Q: The target is chorismate mutase from Thermanaerothrix, and the binder is a nanobody. Each chain is numbered sequentially from its first residue.
Target sequence: MSLIAIRGAITCDENSTAAILDATRQLMSALIDKNHLDPNHVISIIFSATPDLNAAYPAQAVRQMGWSQVPMLCLQEMYVTESLPRCLRVLIHYEATSPLSPCHVYLGDAQSLRPDWAHMNK
Starting nanobody, the first template: QVQLVETGGGLVQAGGSLRLSCATSGFTIRLYAMGWYRQAPGKERELVASIDFFGDTNYADSVKGRFTISRDNAKNTISLEMNSLKPDDTAVYYCNIIEATGSEYDNWGQGTQVTVSS

Predicted complex (target, then binder):
Amino acid sequence: MSLIAIRGAITCDENSTAAILDATRQLMSALIDKNHLDPNHVISIIFSATPDLNAAYPAQAVRQMGWSQVPMLCLQEMYVTESLPRCLRVLIHYEATSPLSPCHVYLGDAQSLRPDWAHMNK
Amino acid sequence: QVQLVETGGGLVQAGGSLRLSCATSGFTIRLYAMGWYRQAPGKERELVASIDFFGDTNYADSVKGRFTISRDNAKNTISLEMNSLKPDDTAVYYCNIIEATGSEYDNWGQGTQVTVSS
Repeated sequence: MSLIAIRGAITCDENSTAAILDATRQLMSALIDKNHLDPNHVISIIFSATPDLNAAYPAQAVRQMGWSQVPMLCLQEMYVTESLPRCLRVLIHYEATSPLSPCHVYLGDAQSLRPDWAHMNK
Repeated sequence: QVQLVETGGGLVQAGGSLRLSCATSGFTIRLYAMGWYRQAPGKERELVASIDFFGDTNYADSVKGRFTISRDNAKNTISLEMNSLKPDDTAVYYCNIIEATGSEYDNWGQGTQVTVSS
């Protein structure tokens, strides 16, 4: 058993309930699929949204996926000037049954938040 | 636009079987927990079967062992196989997401009538 943290981010096209929940479902499904998450081993999920996204709680999308038992918190992301707008971020605390390298997921314009791996190849 | 179309109902004798189908459009059912509900005259709509994102199913005690929910993500359809039907199963059957009430999915199809004669 090992404790790991898994990160993700996605951008929304607009500040609407549908857009926020659709973006959240896309991000969560990708995180679940790429990390093979067992819902019974998730300790907590923490969402943040930039101030320009306030039409819905991202946690509602997780409940609509049928995953209502996990402890969740939805936060407003710290305001930083000129930062990436309309961005949803997630942090998952997970208890893995075997050693696991987390697969972090960055979708939409949030791909700019992904570490630059290009300098790892000559 | 979200649409939910229930089919497959009809009149059967007690002990018989039916298979209901729900054609969905306007959303990707793979990303939701989906359910079959039923509503008998004068009663509240009740959830009888569900299937979540992970494929885990749950059933009301009154139908457990007799009903089977399934989902075809490629066809965007949900099905309910009903066996050993009883007169108490008589109702209009509906499909929708779980937690549809109070959300943007608080719209229901016309349902499909199931009538079980004794």
All structures and all changes in binding discussed here, up, down or flat, are computed estimates, not measurements.

Q: The first mutant is D52R. D52, in CDR2, makes only slight contact with the target's M65 and G66. What consequence does D52R have for the binding of the nanobody to the target?

A: None to speak of; predicted binding is about the same, and the template stays as it is. R52 lies against the target's G66 and hydrogen-bonds to its backbone. The longer side chain gains a contact, but any benefit is probably offset by a cost the contacts don't show.

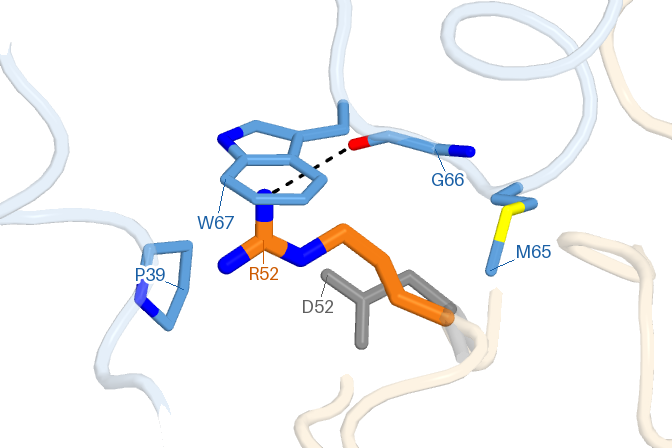
Close-up of D52R, with the old side chain in gray, the new one in orange and the target's P39, M65, G66 and W67 in blue. Only one of the repeated predictions is pictured each time, with dashes for its possible hydrogen bonds; the text counts only contacts that most of the models share.

Q: Next is a double mutant in CDR3, I98V with E99G. I98 has no steady contact with the target, while E99 rests on the target's R63. Is binding to the target worse or better with the pair?

A: Better, by prediction, and both changes go into the template. V98 still has no steady contact, and G99 loses the one to R63. The contacts therefore don't explain the gain, and because the changes came together, neither can be credited alone.

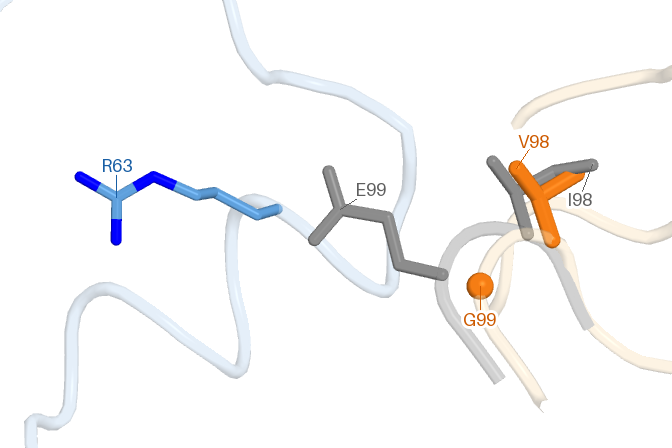
Close-up of I98V and E99G, with the target's R63.

Q: Y32, in CDR1, lies against the target's R25 and hydrogen-bonds to it. Y32F removes only the hydroxyl. Should it go into the affinity-maturation round?

A: Yes; it is predicted to boost binding, and F32 joins the template. The hydrogen bond goes, but the ring now touches both R25 and Q64 of the target. A likely reason is that the less polar ring suits this spot better than one carrying a hydroxyl.

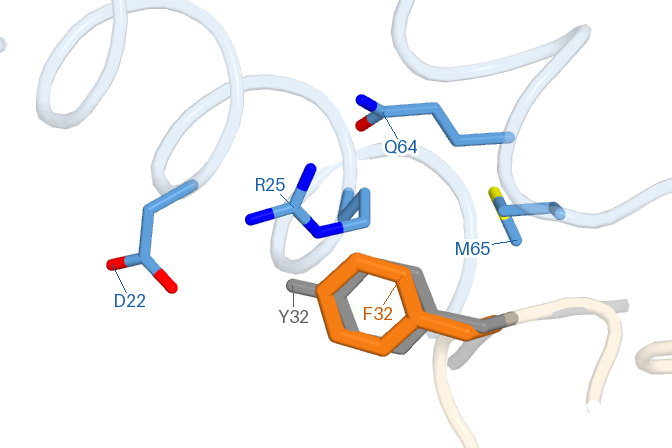
Close-up of Y32F, with the target's D22, R25, Q64 and M65.

Q: The next mutant pairs L31F in CDR1 with Y105H in CDR3. L31 sits against the target's R25, and Y105 only grazes R25 and Q64. What consequence do the two changes have for binding?

A: Binding becomes much weaker in the prediction, so the template keeps L31 and Y105. F31 reaches both R25 and S29, and the binder's E104 gains a hydrogen bond to the target's Q64, but H105 has no steady contact. The modelled contacts don't account for so large a loss, and the pair leaves open which change is to blame.

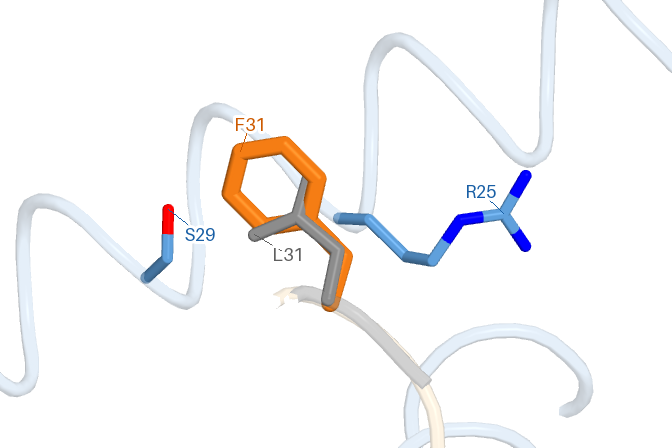
Close-up of L31F, with the target's R25 and S29.

Q: F53, in CDR2, lies against the target's S29, I32 and M65, and its backbone hydrogen-bonds with M65. Is binding worse or better with F53L?

A: Much worse, by prediction; F53 stays in the template. The mutant can't be placed on the target with confidence, so its contacts can't be read. Leucine is also greasy, but it is smaller and has no ring, which probably leaves this contact underfilled.

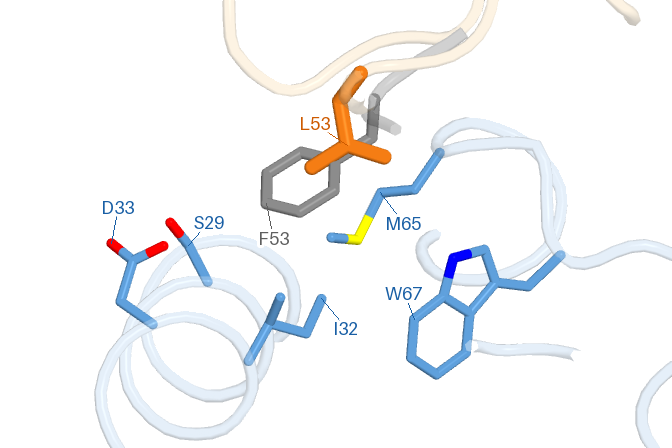
Close-up of F53L, with the target's S29, I32, D33, M65 and W67.

Q: Now two neighbors in CDR1 change together, L31I and F32I. L31 touches the target's R25, and F32 touches R25 and Q64. Should this double mutant go into the affinity-maturation round?

A: No; it is predicted to undermine binding badly, and the template is unchanged. Again the model gives no trustworthy placement. Losing the aromatic ring at 32 may contribute, but the pair can't separate that from the change at 31.

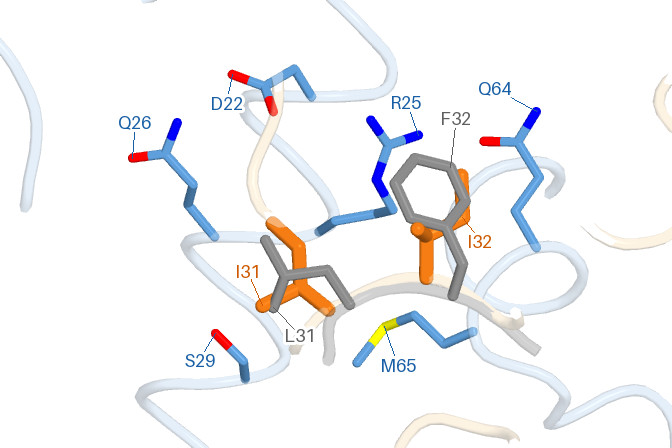
Close-up of L31I and F32I, with the target's D22, R25, Q26, S29, Q64 and M65.

Q: Back to CDR2. In the current template, D52 rests on the target's G66. What consequence does D52W have for binding?

A: Binding becomes weaker in the prediction, and D52 stays. W52 still rests on G66, and the binder's Y105 picks up a hydrogen bond to the target's R25. The large ring adds no new contact of its own, so its bulk is probably a poor fit here.

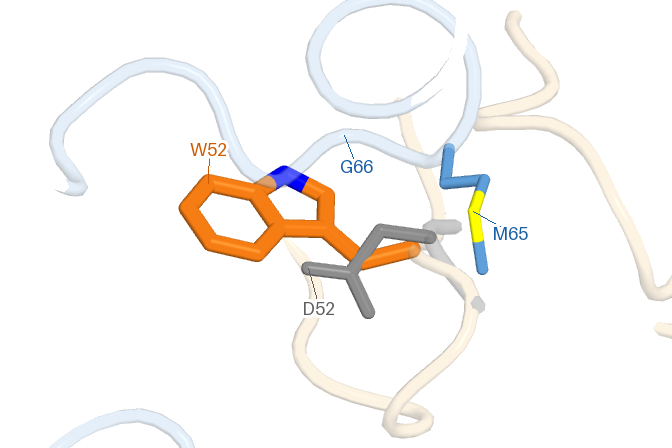
Close-up of D52W, with the target's M65 and G66.

Q: At the same position, D52N swaps the acid for a neutral amide of nearly the same size. D52 touches only G66 of the target. Is binding worse or better?

A: Better, by prediction, so N52 enters the template. N52 keeps its place against G66 and adds a hydrogen bond to that residue's backbone, while Y105 hydrogen-bonds to the target's R25. The likely advantage is a compact, uncharged side chain that can still hydrogen-bond.

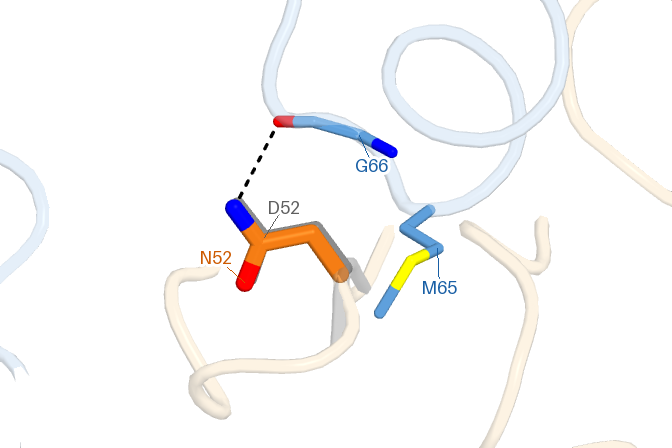
Close-up of D52N, with the target's M65 and G66.

Q: F53 still lies against the target's S29, I32 and M65, with its backbone hydrogen-bonded to M65. Should F53I go into the affinity-maturation round?

A: No; it is predicted to weaken binding, and the template keeps F53. I53 retains the backbone hydrogen bond and the contact with M65 but loses S29 and I32. The binder's R30 gains a hydrogen bond to S29, which doesn't make up the difference. The smaller side chain probably covers too little of the target.

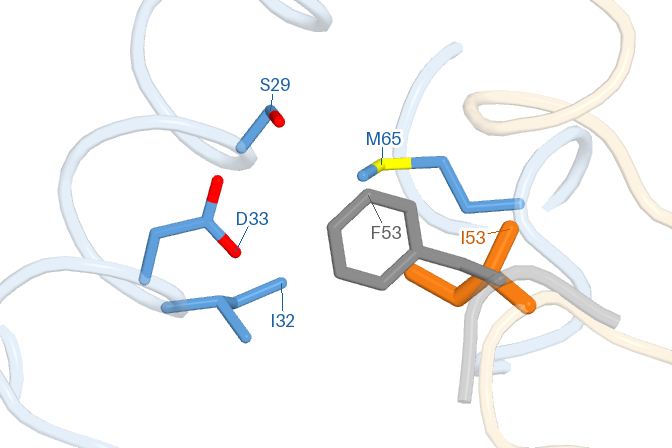
Close-up of F53I, with the target's S29, I32, D33 and M65.

Q: F32Y puts the hydroxyl back into the present template, where F32 touches the target's R25 and Q64. What consequence does it have?

A: Binding becomes weaker in the prediction, and F32 stays. Y32 touches the same two residues and regains its hydrogen bond to R25, but Y105 loses its own hydrogen bond to R25. One bond seems to be traded for another, with the added polarity a likely cost, in line with the earlier Y32F result.

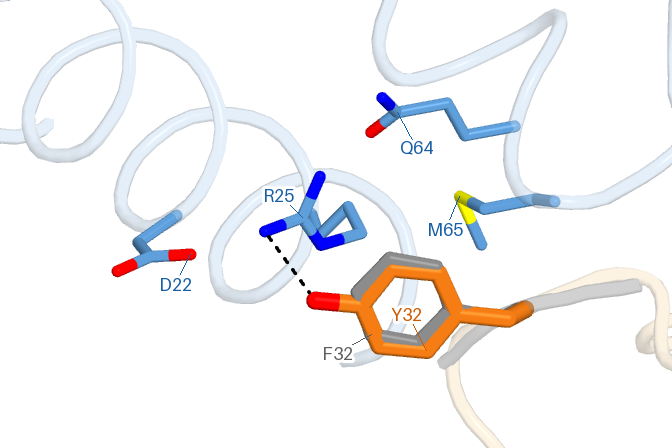
Close-up of F32Y, with the target's D22, R25, Q64 and M65.

Q: F54, next door in CDR2, sits against the target's I32, P39 and W67. Is binding worse or better with F54L?

A: Much worse, by prediction, so F54 remains. L54 has only faint contact with I32 and W67. The binder's R30 also loses its salt bridge with the target's D33, and N52 loses its contacts with G66. A smaller side chain without a ring probably can't hold this greasy patch.

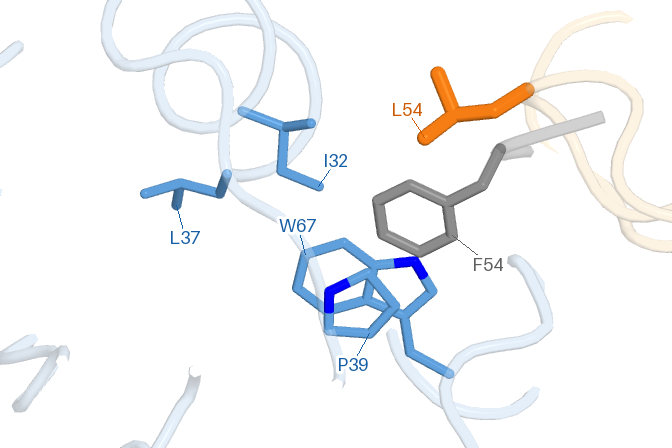
Close-up of F54L, with the target's I32, L37, P39 and W67.

Q: N52 now touches the target's G66 and hydrogen-bonds to its backbone. N52Q keeps the amide on a longer side chain. Should it go into the affinity-maturation round?

A: No; it is predicted to undermine binding, and the template keeps N52. Q52 still touches G66, but the hydrogen bond is gone. The extra length probably puts the amide in a less suitable place.

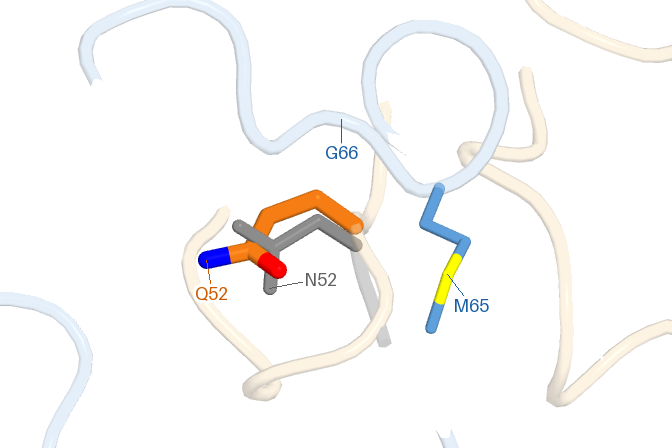
Close-up of N52Q, with the target's M65 and G66.

Q: F32E puts an acid where F32 lies against the target's R25 and Q64. What consequence does it have for binding?

A: Binding becomes much weaker in the prediction, and the template is unchanged. The mutant has no reliable placement on the target. A negative charge might look attractive beside R25, but it apparently can't replace the ring.

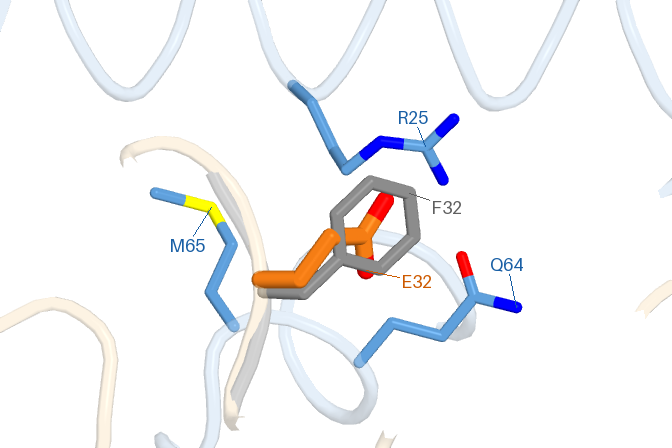
Close-up of F32E laid onto the earlier design's pose, with the target's R25, Q64 and M65.

Q: Another double mutant joins A33Q in CDR1 to F53A in CDR2. A33 has a backbone-to-backbone hydrogen bond with the target's Q64; F53 touches S29, I32 and M65 and has its own with M65. Is binding worse or better?

A: Much worse, by prediction; neither change is kept. Both backbone hydrogen bonds survive, Q33 touches G66, and R30 and L31 each gain a contact with S29. A53, however, reaches only M65. Lost bulk at 53 is a plausible cause, though A33Q may share the blame.

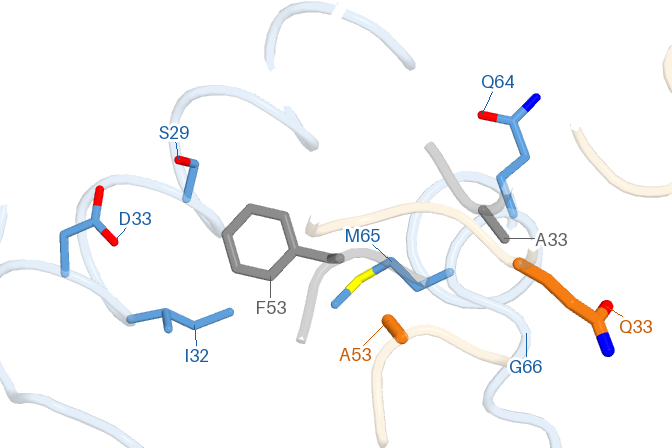
Close-up of A33Q and F53A, with the target's S29, I32, D33, Q64, M65 and G66.

Q: F54 still covers the target's I32, P39 and W67. Should F54I go into the affinity-maturation round?

A: No; a large loss of binding is predicted, and F54 stays. I54 touches only P39. R30 and L31 gain contacts with S29, and L31 also reaches M65, but N52 loses its hydrogen bond to G66 and F53 its contact with S29. The smaller, ringless side chain probably gives up too much surface.

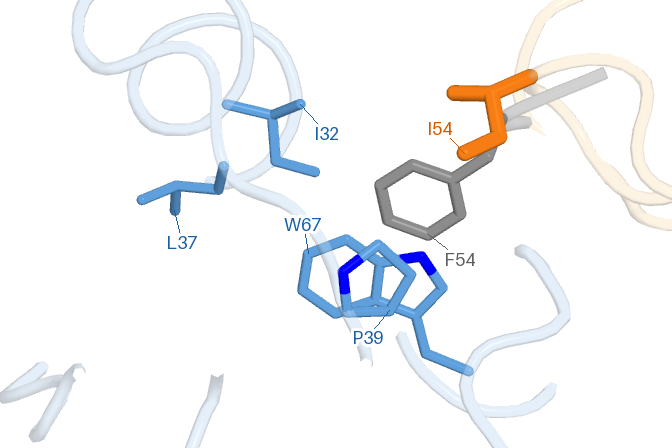
Close-up of F54I, with the target's I32, L37, P39 and W67.

Q: F54K replaces that same ring with a positive charge, and the target's D33 is nearby. What consequence does it have?

A: Binding becomes much weaker in the prediction, so the template holds. K54 does form a salt bridge with D33, but R30 loses the one it had. N52 also loses its contacts with G66, while L31 gains S29 and I97 gains Q64. A charged side chain is probably a poor substitute for a ring against I32, P39 and W67.

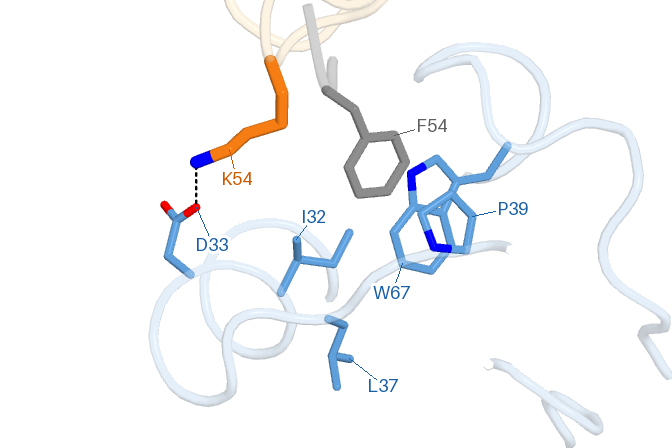
Close-up of F54K, with the target's I32, D33, L37, P39 and W67.

Q: F53L comes up again, this time in a template carrying N52. F53 has the same contacts as before, with the target's S29, I32 and M65. Is binding worse or better now?

A: Much worse again, by prediction, and F53 stays. As before, the model can't place the mutant confidently. N52 doesn't rescue the change, which fits the idea that leucine is too small a replacement.

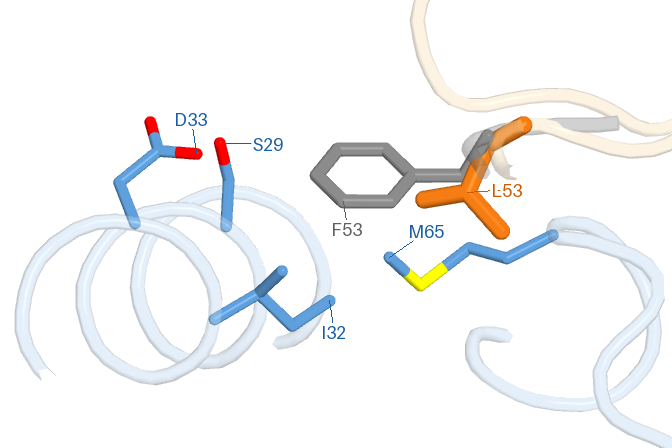
Close-up of F53L in the later template, with the target's S29, I32, D33 and M65.

Q: N52S shortens the side chain that touches the target's G66 and hydrogen-bonds to its backbone. Should it go into the affinity-maturation round?

A: No; it is predicted to weaken binding, and N52 is retained. S52 still touches G66 but makes no hydrogen bond to it. Serine is polar too, but probably too short to do asparagine's job.

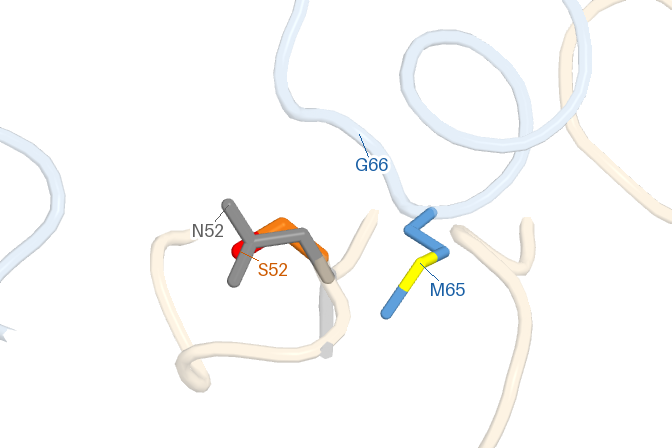
Close-up of N52S, with the target's M65 and G66.

Q: Which design stands as the best overall?

A: The template carrying Y32F, D52N, I98V and E99G, which is predicted to bind far better than the starting nanobody.
Best design: QVQLVETGGGLVQAGGSLRLSCATSGFTIRLFAMGWYRQAPGKERELVASINFFGDTNYADSVKGRFTISRDNAKNTISLEMNSLKPDDTAVYYCNIVGATGSEYDNWGQGTQVTVSS

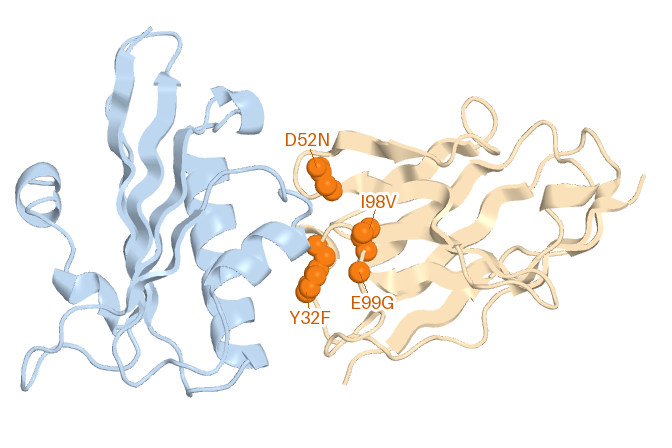
The whole final complex, with the target in pale blue, the binder in pale orange and the side chains that differ from the start as orange spheres.

Q: What, then, does this target want from a binder?

A: The predictions favor an aromatic anchor in CDR2. Position 53 wants phenylalanine against the target's S29, I32 and M65; leucine and isoleucine both lose, as does alanine, though only alongside A33Q. Position 54 wants phenylalanine against I32, P39 and W67; leucine, isoleucine and lysine all lose heavily, even when new contacts appear elsewhere.

Position 32 favors a ring without a hydroxyl beside R25 and Q64. Tyrosine is weaker, glutamate much weaker, and isoleucine fails in a pair with L31I. Position 52 favors a compact, neutral side chain that can hydrogen-bond to the backbone of G66. Asparagine beats aspartate, while glutamine, serine and tryptophan fall short. Arginine makes that bond too but only matched aspartate in the starting design, so the bond alone isn't enough.

Some lessons are less certain. V98 and G99 help as a pair for no visible reason, and L31 and Y105 were changed only in combinations. R30's salt bridge with D33 and A33's backbone hydrogen bond with Q64 are part of the best interface, but R30 was never changed and A33 only once, in a pair. The advice is to keep these, avoid trimming or charging the aromatic positions, and avoid judging a change by one gained contact.